Q: The target is a universal stress protein from Natrialbaceae, possibly one domain of it: MPDRVLVALDGSKQSENALAYAVDTFPDATLVCFHAIDPFDSDPEGADAEPLTESWLEGEHERADQLFDRALEAVGVDAERIERETSIGAPAESIVAYAEQEAIDGIVVGSYGRGEASHLKLGSVSEVVVRRAPVPVTVVR

The starting minibinder is: NNRRRRRRRRLRRRGFRYLDEASKGGSPAARPLMRMAFRLLQALKNNDDASLDRLEREFDEAIEEFERSQ

Predicted structure:
């Protein structure tokens, strides 16, 4: 049985479903809820020099905390079951790197992410994670 | 070409890594490292290849100072 399971969260309903699945499926595991802060995912406004500043990063951490709070509330899971983790970087790369560097025994992701609407295909993040992760990956539809 | 793409990917990953580490640490050298990571990542985002050699050197120097302060 896995000891530490990473659950990727991006604020989407699909990622909340992945968390709900993990809560039910791994009752004895530590669930590491993971959110990537991607400086390059910001809207390409061009002249906006505020991204990639200390105040921008502080805001991103606050948004991540709100994202975690909403996911835990929506699923109804106790915070005691959960470790919260953020990282700076592209989501798929960050998930894989975290699993390589930390004691992660499994990964749970939604089948597609925020802003993606294809129910027939894996989203870009889940596809890369499935191909590159060093541990078992569960894709929740 | 592939060599340019590989260099840019490597620099982006290093920028993200050290920005993440510096933002979570309390080292006196954390702020200068964060500033250099921001500048490098901004240059990559803006396709400013002309600055990359200089920014990489300055970034590497900030890393050395940060690691010395650990």
């Amino acid at each position: 049985m896995p000891d530490r399971v990473l659950v990727a969260l991006d604020g989407s309903k699909q990622s909340e479903n992945a968390l709900a699945y993990a809560v039910d499926t791994f009752p004895d595991a530590t669930l590491v809820c993971f959110h990537a802060i991607d400086p390059f995912d910001s809207d390409p406004e061009g002249a906006d020099a505020e991204p990639l500043t200390e105040s921008w990063l502080e805001g991103e951490h606050e948004r991540a905390d709100q994202l975690f709070d909403r996911a835990l509330e929506a699923v109804g899971v106790d915070a005691e079951r959960i470790e919260r983790e953020t990282s700076i970087g592209a989501p798929a790369e960050s998930i894989v790197a975290y699993a390589e560097q930390e004691a992660i025994d499994g990964i749970v992701v939604g089948s597609y992410g925020r802003g993606e609407a294809s129910h027939l295909k894996l989203g870009s993040v889940s596809e890369v994670v499935v191909r590159r992760a060093p541990v078992p990956v569960t894709v929740v539809r | 070409n592939n060599r340019r793409r590989r260099r840019r990917r490597r620099l982006r990953r290093r920028g993200f890594r050290y920005l993440d580490e510096a933002s979570k640490g309390g080292s006196p050298a954390a702020r200068p490292l964060m500033r250099m990571a921001f500048r490098l990542l901004q240059a990559l985002k803006n396709n400013d290849d002309a600055s990359l050699d200089r920014l990489e050197r300055e970034f590497d120097e900030a890393i050395e100072e940060f690691e010395r302060s650990q």

A: All structures and binding outcomes here are computed predictions, not measurements.

Q: Does N46R improve predicted binding, or is it a liability?

A: It improves predicted binding and becomes the template. Neither Asn46 nor Arg46, in the binder's second helix, touches the target steadily. The binder's Arg31 gains packing against target Glu54, but the contacts don't clearly explain the improvement.

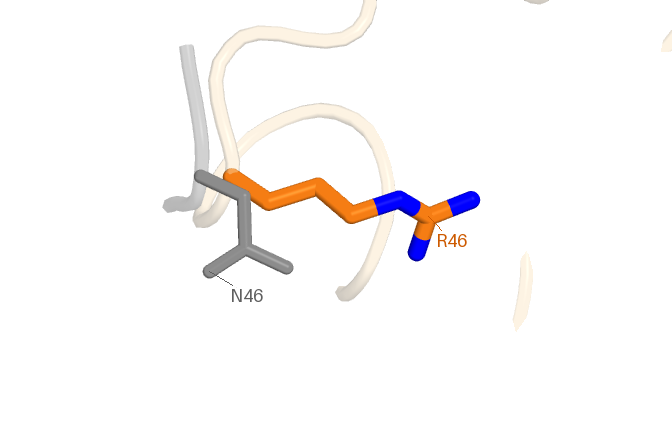
N46R is shown with the old side chain gray and the new orange; target residues, blue in the close-ups, are too distant to appear here. Each close-up shows one of several predicted models, with close polar atoms joined by dashes; only those that persist from model to model count as bonds in the text.

Q: Tell me plainly whether L19F helps or harms modelled binding.

A: It harms it badly. Leu19, in the first helix, rests against target Ile88, while Phe19 yields no reliable binding arrangement. The rigid ring may be too bulky here.

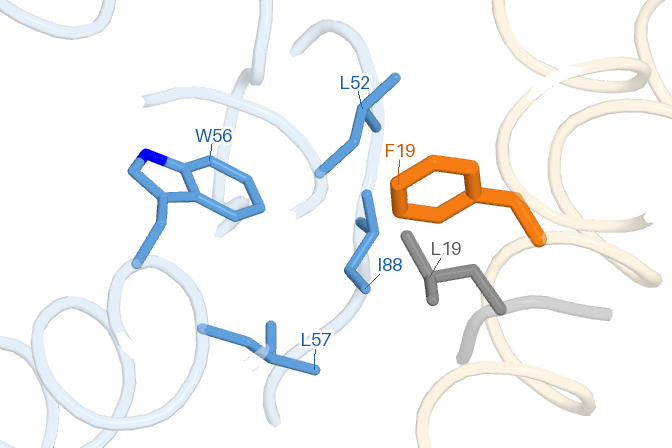
L19F is shown with target Leu52, Trp56, Leu57 and Ile88.

Q: Could you tell me whether D20M improves affinity?

A: No, predicted affinity drops sharply. The binder's Asp20 lies against Ser87 and Ile88 on a target strand, and with methionine the complex cannot be modelled confidently. A short polar group probably suits that strand better than a long hydrophobic one.

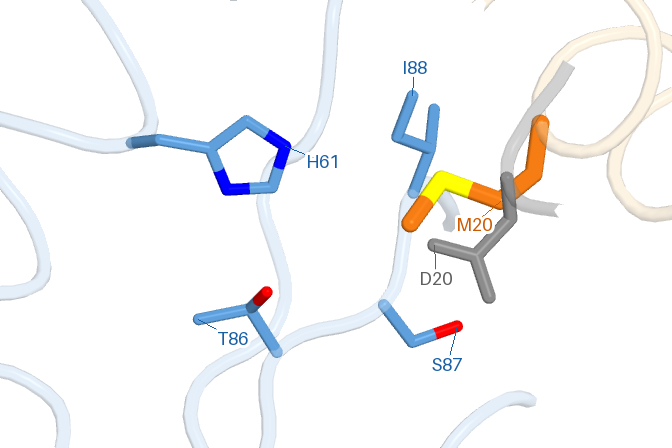
D20M is shown with target His61, Thr86, Ser87 and Ile88.

Q: Should F16L be considered a gain-of-binding variant?

A: Yes, it gains predicted binding and becomes the template. Phe16, in the first helix, touches target Pro39, Phe40, Ile88 and Gly89; leucine keeps all but Ile88. The binder's Arg13 gains packing against target Glu93 and its Lys24 a hydrogen bond to target Ser87, though Arg31 loses its added packing. The smaller hydrophobe may let the helix settle better.

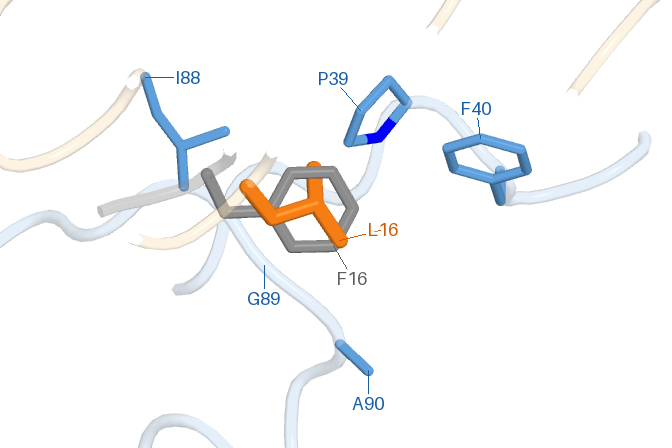
F16L is shown with target Pro39, Phe40, Ile88, Gly89 and Ala90.

Q: Following F38L, how does the binder compare with the template?

A: It is predicted to bind worse. Phe38, in the second helix, covers target Leu52, Thr53 and Glu54, and leucine misses Thr53. The binder's Met34 picks up Glu54, but its Arg13 loses packing against target Glu93. This patch seems to favor a broad ring.

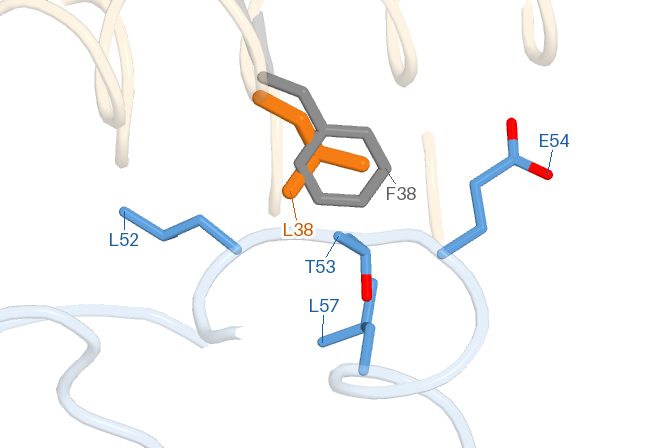
F38L is shown with target Leu52, Thr53, Glu54 and Leu57.

Q: Is L41Y an improvement or a liability?

A: It's a severe liability in the predictions. The binder's Leu41 nestles against Phe40 and Leu52, hydrophobic residues in target loops. Tyrosine leaves the binder's placement uncertain, perhaps because its ring and hydroxyl don't fit between them.

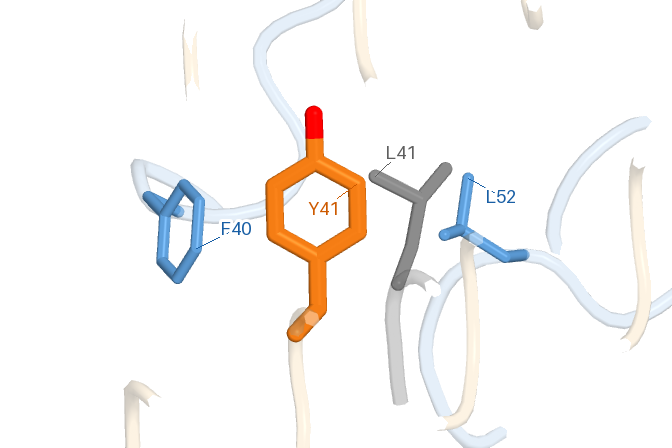
L41Y is shown with target Phe40 and Leu52.

Q: Does R12N help or harm?

A: It greatly harms predicted binding. In the template, Arg12 of the first helix leans on target Phe40, and asparagine does too. However, the binder's Arg13 loses packing against target Glu93, and its Lys45 loses a hydrogen bond to the backbone of target Pro39. Arginine's length or charge may support this region.

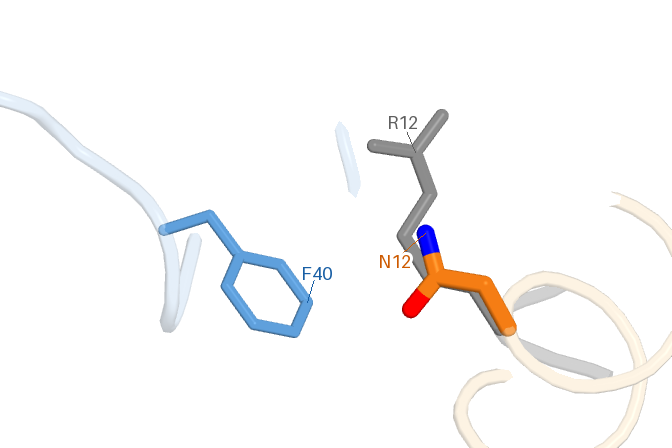
R12N is shown with target Phe40.

Q: Does R46P improve affinity for the target?

A: No, expected affinity falls steeply. Neither residue makes a steady target contact, yet the binder's Gln42 and Lys45 lose hydrogen bonds to the backbones of target Leu52 and Pro39, and its Lys24 loses a salt bridge to target Glu85. Proline lacks a backbone NH and probably distorts the end of the helix.

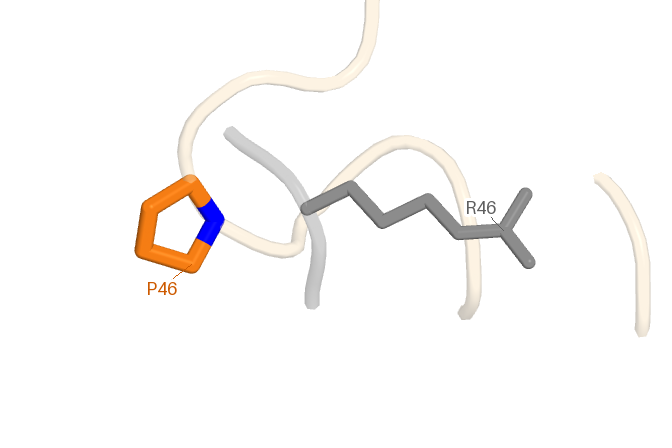
R46P is shown with the old binder laid onto the new pose and no target residue near enough to draw.

Q: Is R39A a gain-of-binding variant?

A: No, it is predicted to be neutral, so the template stays. Neither arginine nor alanine engages the target steadily from this second-helix position. The binder's Arg13 loses packing against target Glu93, apparently at little cost.

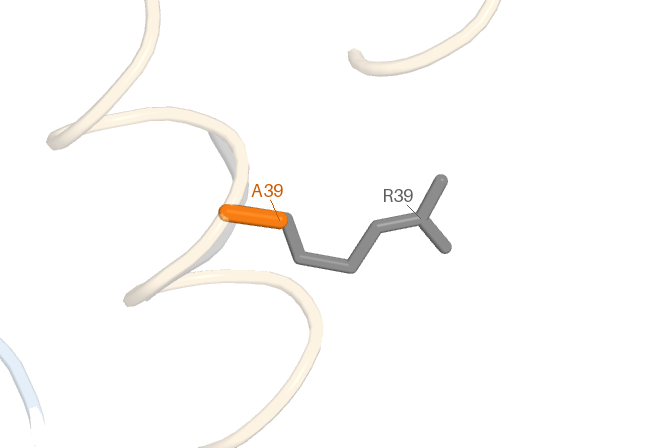
R39A is shown with no target residue near enough to draw.

Q: How does R46A compare with the template?

A: It binds comparably in the model and isn't kept. Alanine, like arginine, has no lasting target contact, which suggests the earlier gain at binder position 46 doesn't require a positive charge.

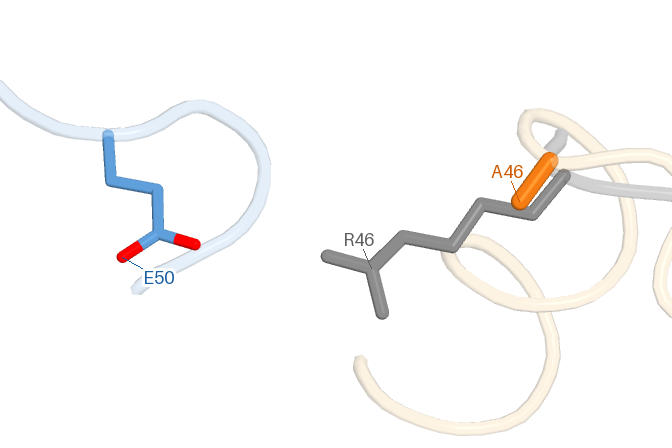
R46A is shown with target Glu50.

Q: On the template that now carries Leu16, is L19F an improvement or a liability?

A: It's again a large predicted liability. Leucine's contact with target Ile88 gives way to a complex with no dependable structure. Shrinking the nearby binder residue 16 apparently makes no room for a ring at 19.

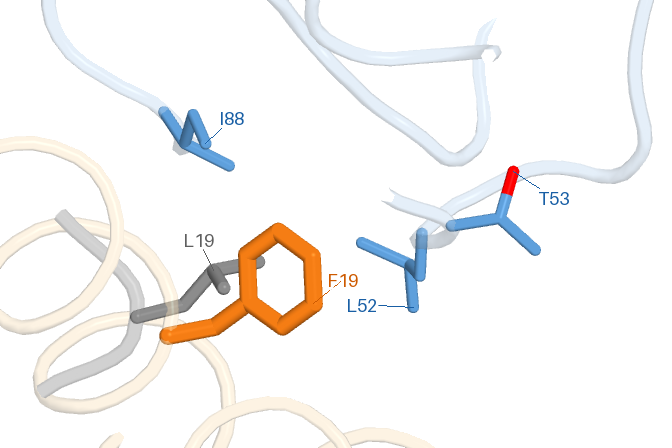
L19F is shown with target Leu52, Thr53 and Ile88.

Q: Plainly, does R12F help or harm?

A: It harms predicted binding, though less than asparagine. Phe12 still touches target Phe40, and the binder's Leu19 gains target Leu57. But binder Arg13 and Leu16 lose packing against target Glu93 and Gly89, and the salt bridge from binder Lys24 to target Glu85 goes. Bulk may replace part of arginine's role, but not all.

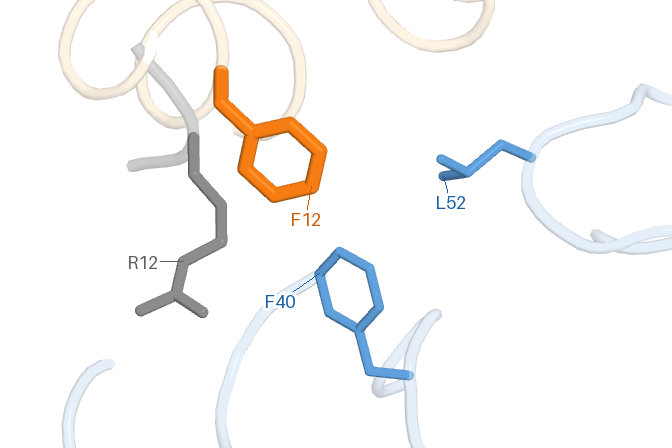
R12F is shown with target Phe40 and Leu52.

Q: Could you tell me whether R46G improves affinity?

A: No, computed affinity is steady, and arginine stays. Glycine likewise makes no steady contact, while binder Arg13 loses packing against target Glu93. Position 46 seems to need no side chain, leaving arginine's advantage over asparagine unexplained.

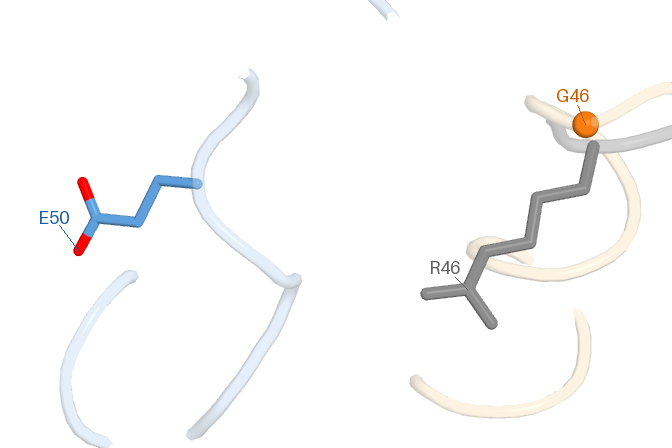
R46G is shown with target Glu50.

Q: Should R13K count as a gain of binding?

A: No, predicted binding is about the same, and the change isn't kept. Arg13, in the first helix, lies against target Glu93 and forms a salt bridge with it; lysine only grazes it. That bridge may contribute little, or the retained positive charge may suffice.

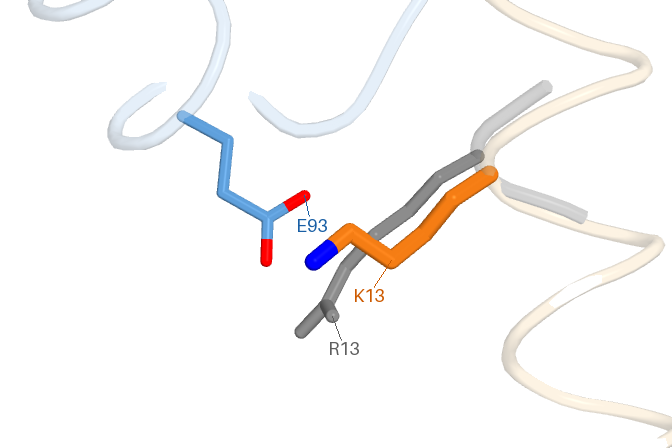
R13K is shown with target Glu93.

Q: Following F38Y, how does the binder compare with the template?

A: It is expected to bind comparably, so phenylalanine stays. Tyrosine covers the same target Leu52, Thr53 and Glu54, although binder Lys24 loses its salt bridge to target Glu85. Given leucine's poorer showing, the ring appears to be what matters.

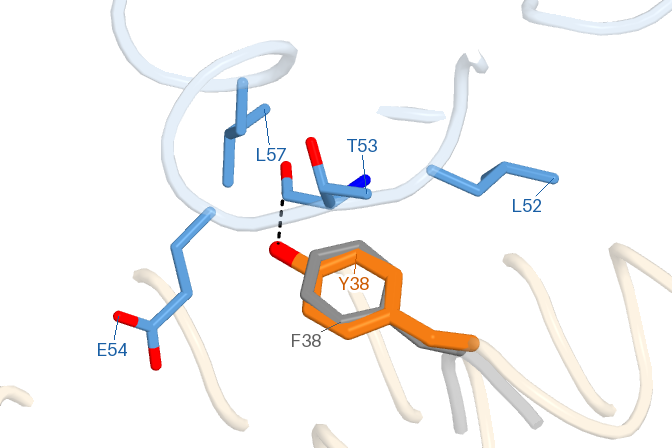
F38Y is shown with target Leu52, Thr53, Glu54 and Leu57.

Q: Does Q42N improve binding, or is it a liability?

A: It improves predicted binding and becomes the template. Gln42, in the second helix, touches target Leu52 and hydrogen-bonds to its backbone. Asparagine keeps both interactions and adds contact with target Pro51. The shorter amide may fit this loop more snugly.

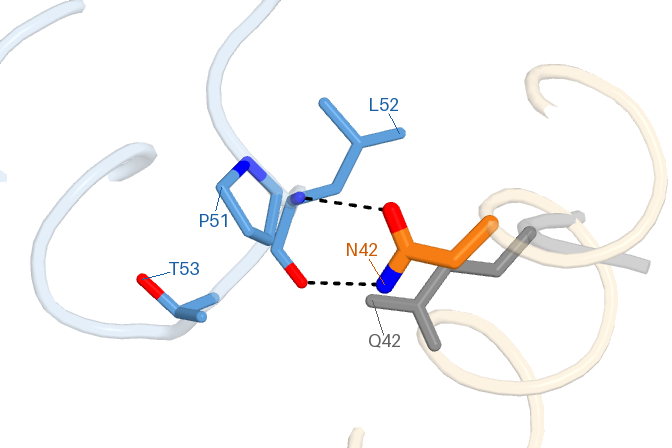
Q42N is shown with target Pro51, Leu52 and Thr53.

Q: Tell me whether D20E helps or harms.

A: It harms modelled binding. Glutamate still touches target Ser87 and Ile88 but loses aspartate's hydrogen bond to the Ile88 backbone. Binder Lys24 also loses its hydrogen bonds to target Thr86 and Ser87, and binder Leu16 parts from target Phe40. With the charge unchanged, the extra length is the likely cause.

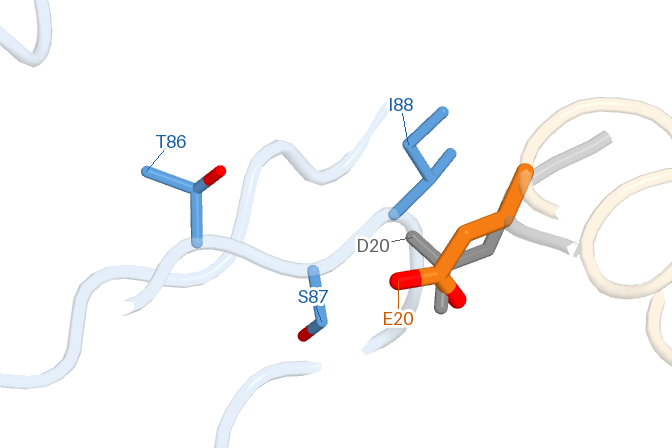
D20E is shown with target Thr86, Ser87 and Ile88.

Q: Does N47Y improve affinity?

A: No, predicted affinity holds level, and the change isn't kept. Position 47 lies in a binder loop, where neither asparagine nor tyrosine contacts the target consistently.

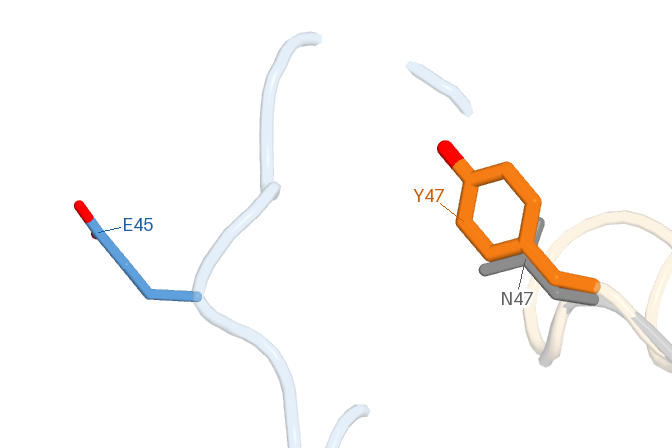
N47Y is shown with target Glu45.

Q: Which design is best overall?

A: The one carrying F16L/Q42N/N46R, which has a confidently modelled interface and is predicted to bind far better than the start: NNRRRRRRRRLRRRGLRYLDEASKGGSPAARPLMRMAFRLLNALKRNDDASLDRLEREFDEAIEEFERSQ

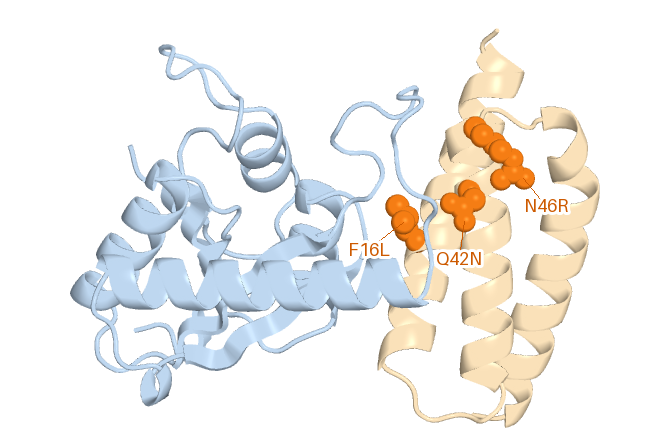
The final complex is shown with the target pale blue, the binder pale orange and the side chains that differ from the start as orange spheres.

Q: What does this target want from a binder?

A: The predictions favor hydrophobic side chains of the right size. Leucines at binder positions 16, 19 and 41 cover target Pro39, Phe40, Leu52, Ile88 and Gly89, and the aromatic replacements or originals there all fare worse. Binder position 38 prefers a ring, phenylalanine or tyrosine; the final Phe38 spans target Leu52, Thr53, Glu54, Trp56 and Leu57.

They also favor short polar side chains that reach the target's backbone: binder Asp20 for Ile88, and binder Asn42 for Leu52. Arginine is the best residue tried at binder position 12, against target Phe40, while position 13, near target Glu93, accepts arginine or lysine. Binder Lys24, Arg31, Leu44 and Lys45 also contact the target, but no variant changes them.

Binder positions 39, 46 and 47 appear more tolerant. The predictions argue against proline at 46, longer side chains at 20, rings at 19 or 41, and giving up either the ring at 38 or the arginine at 12.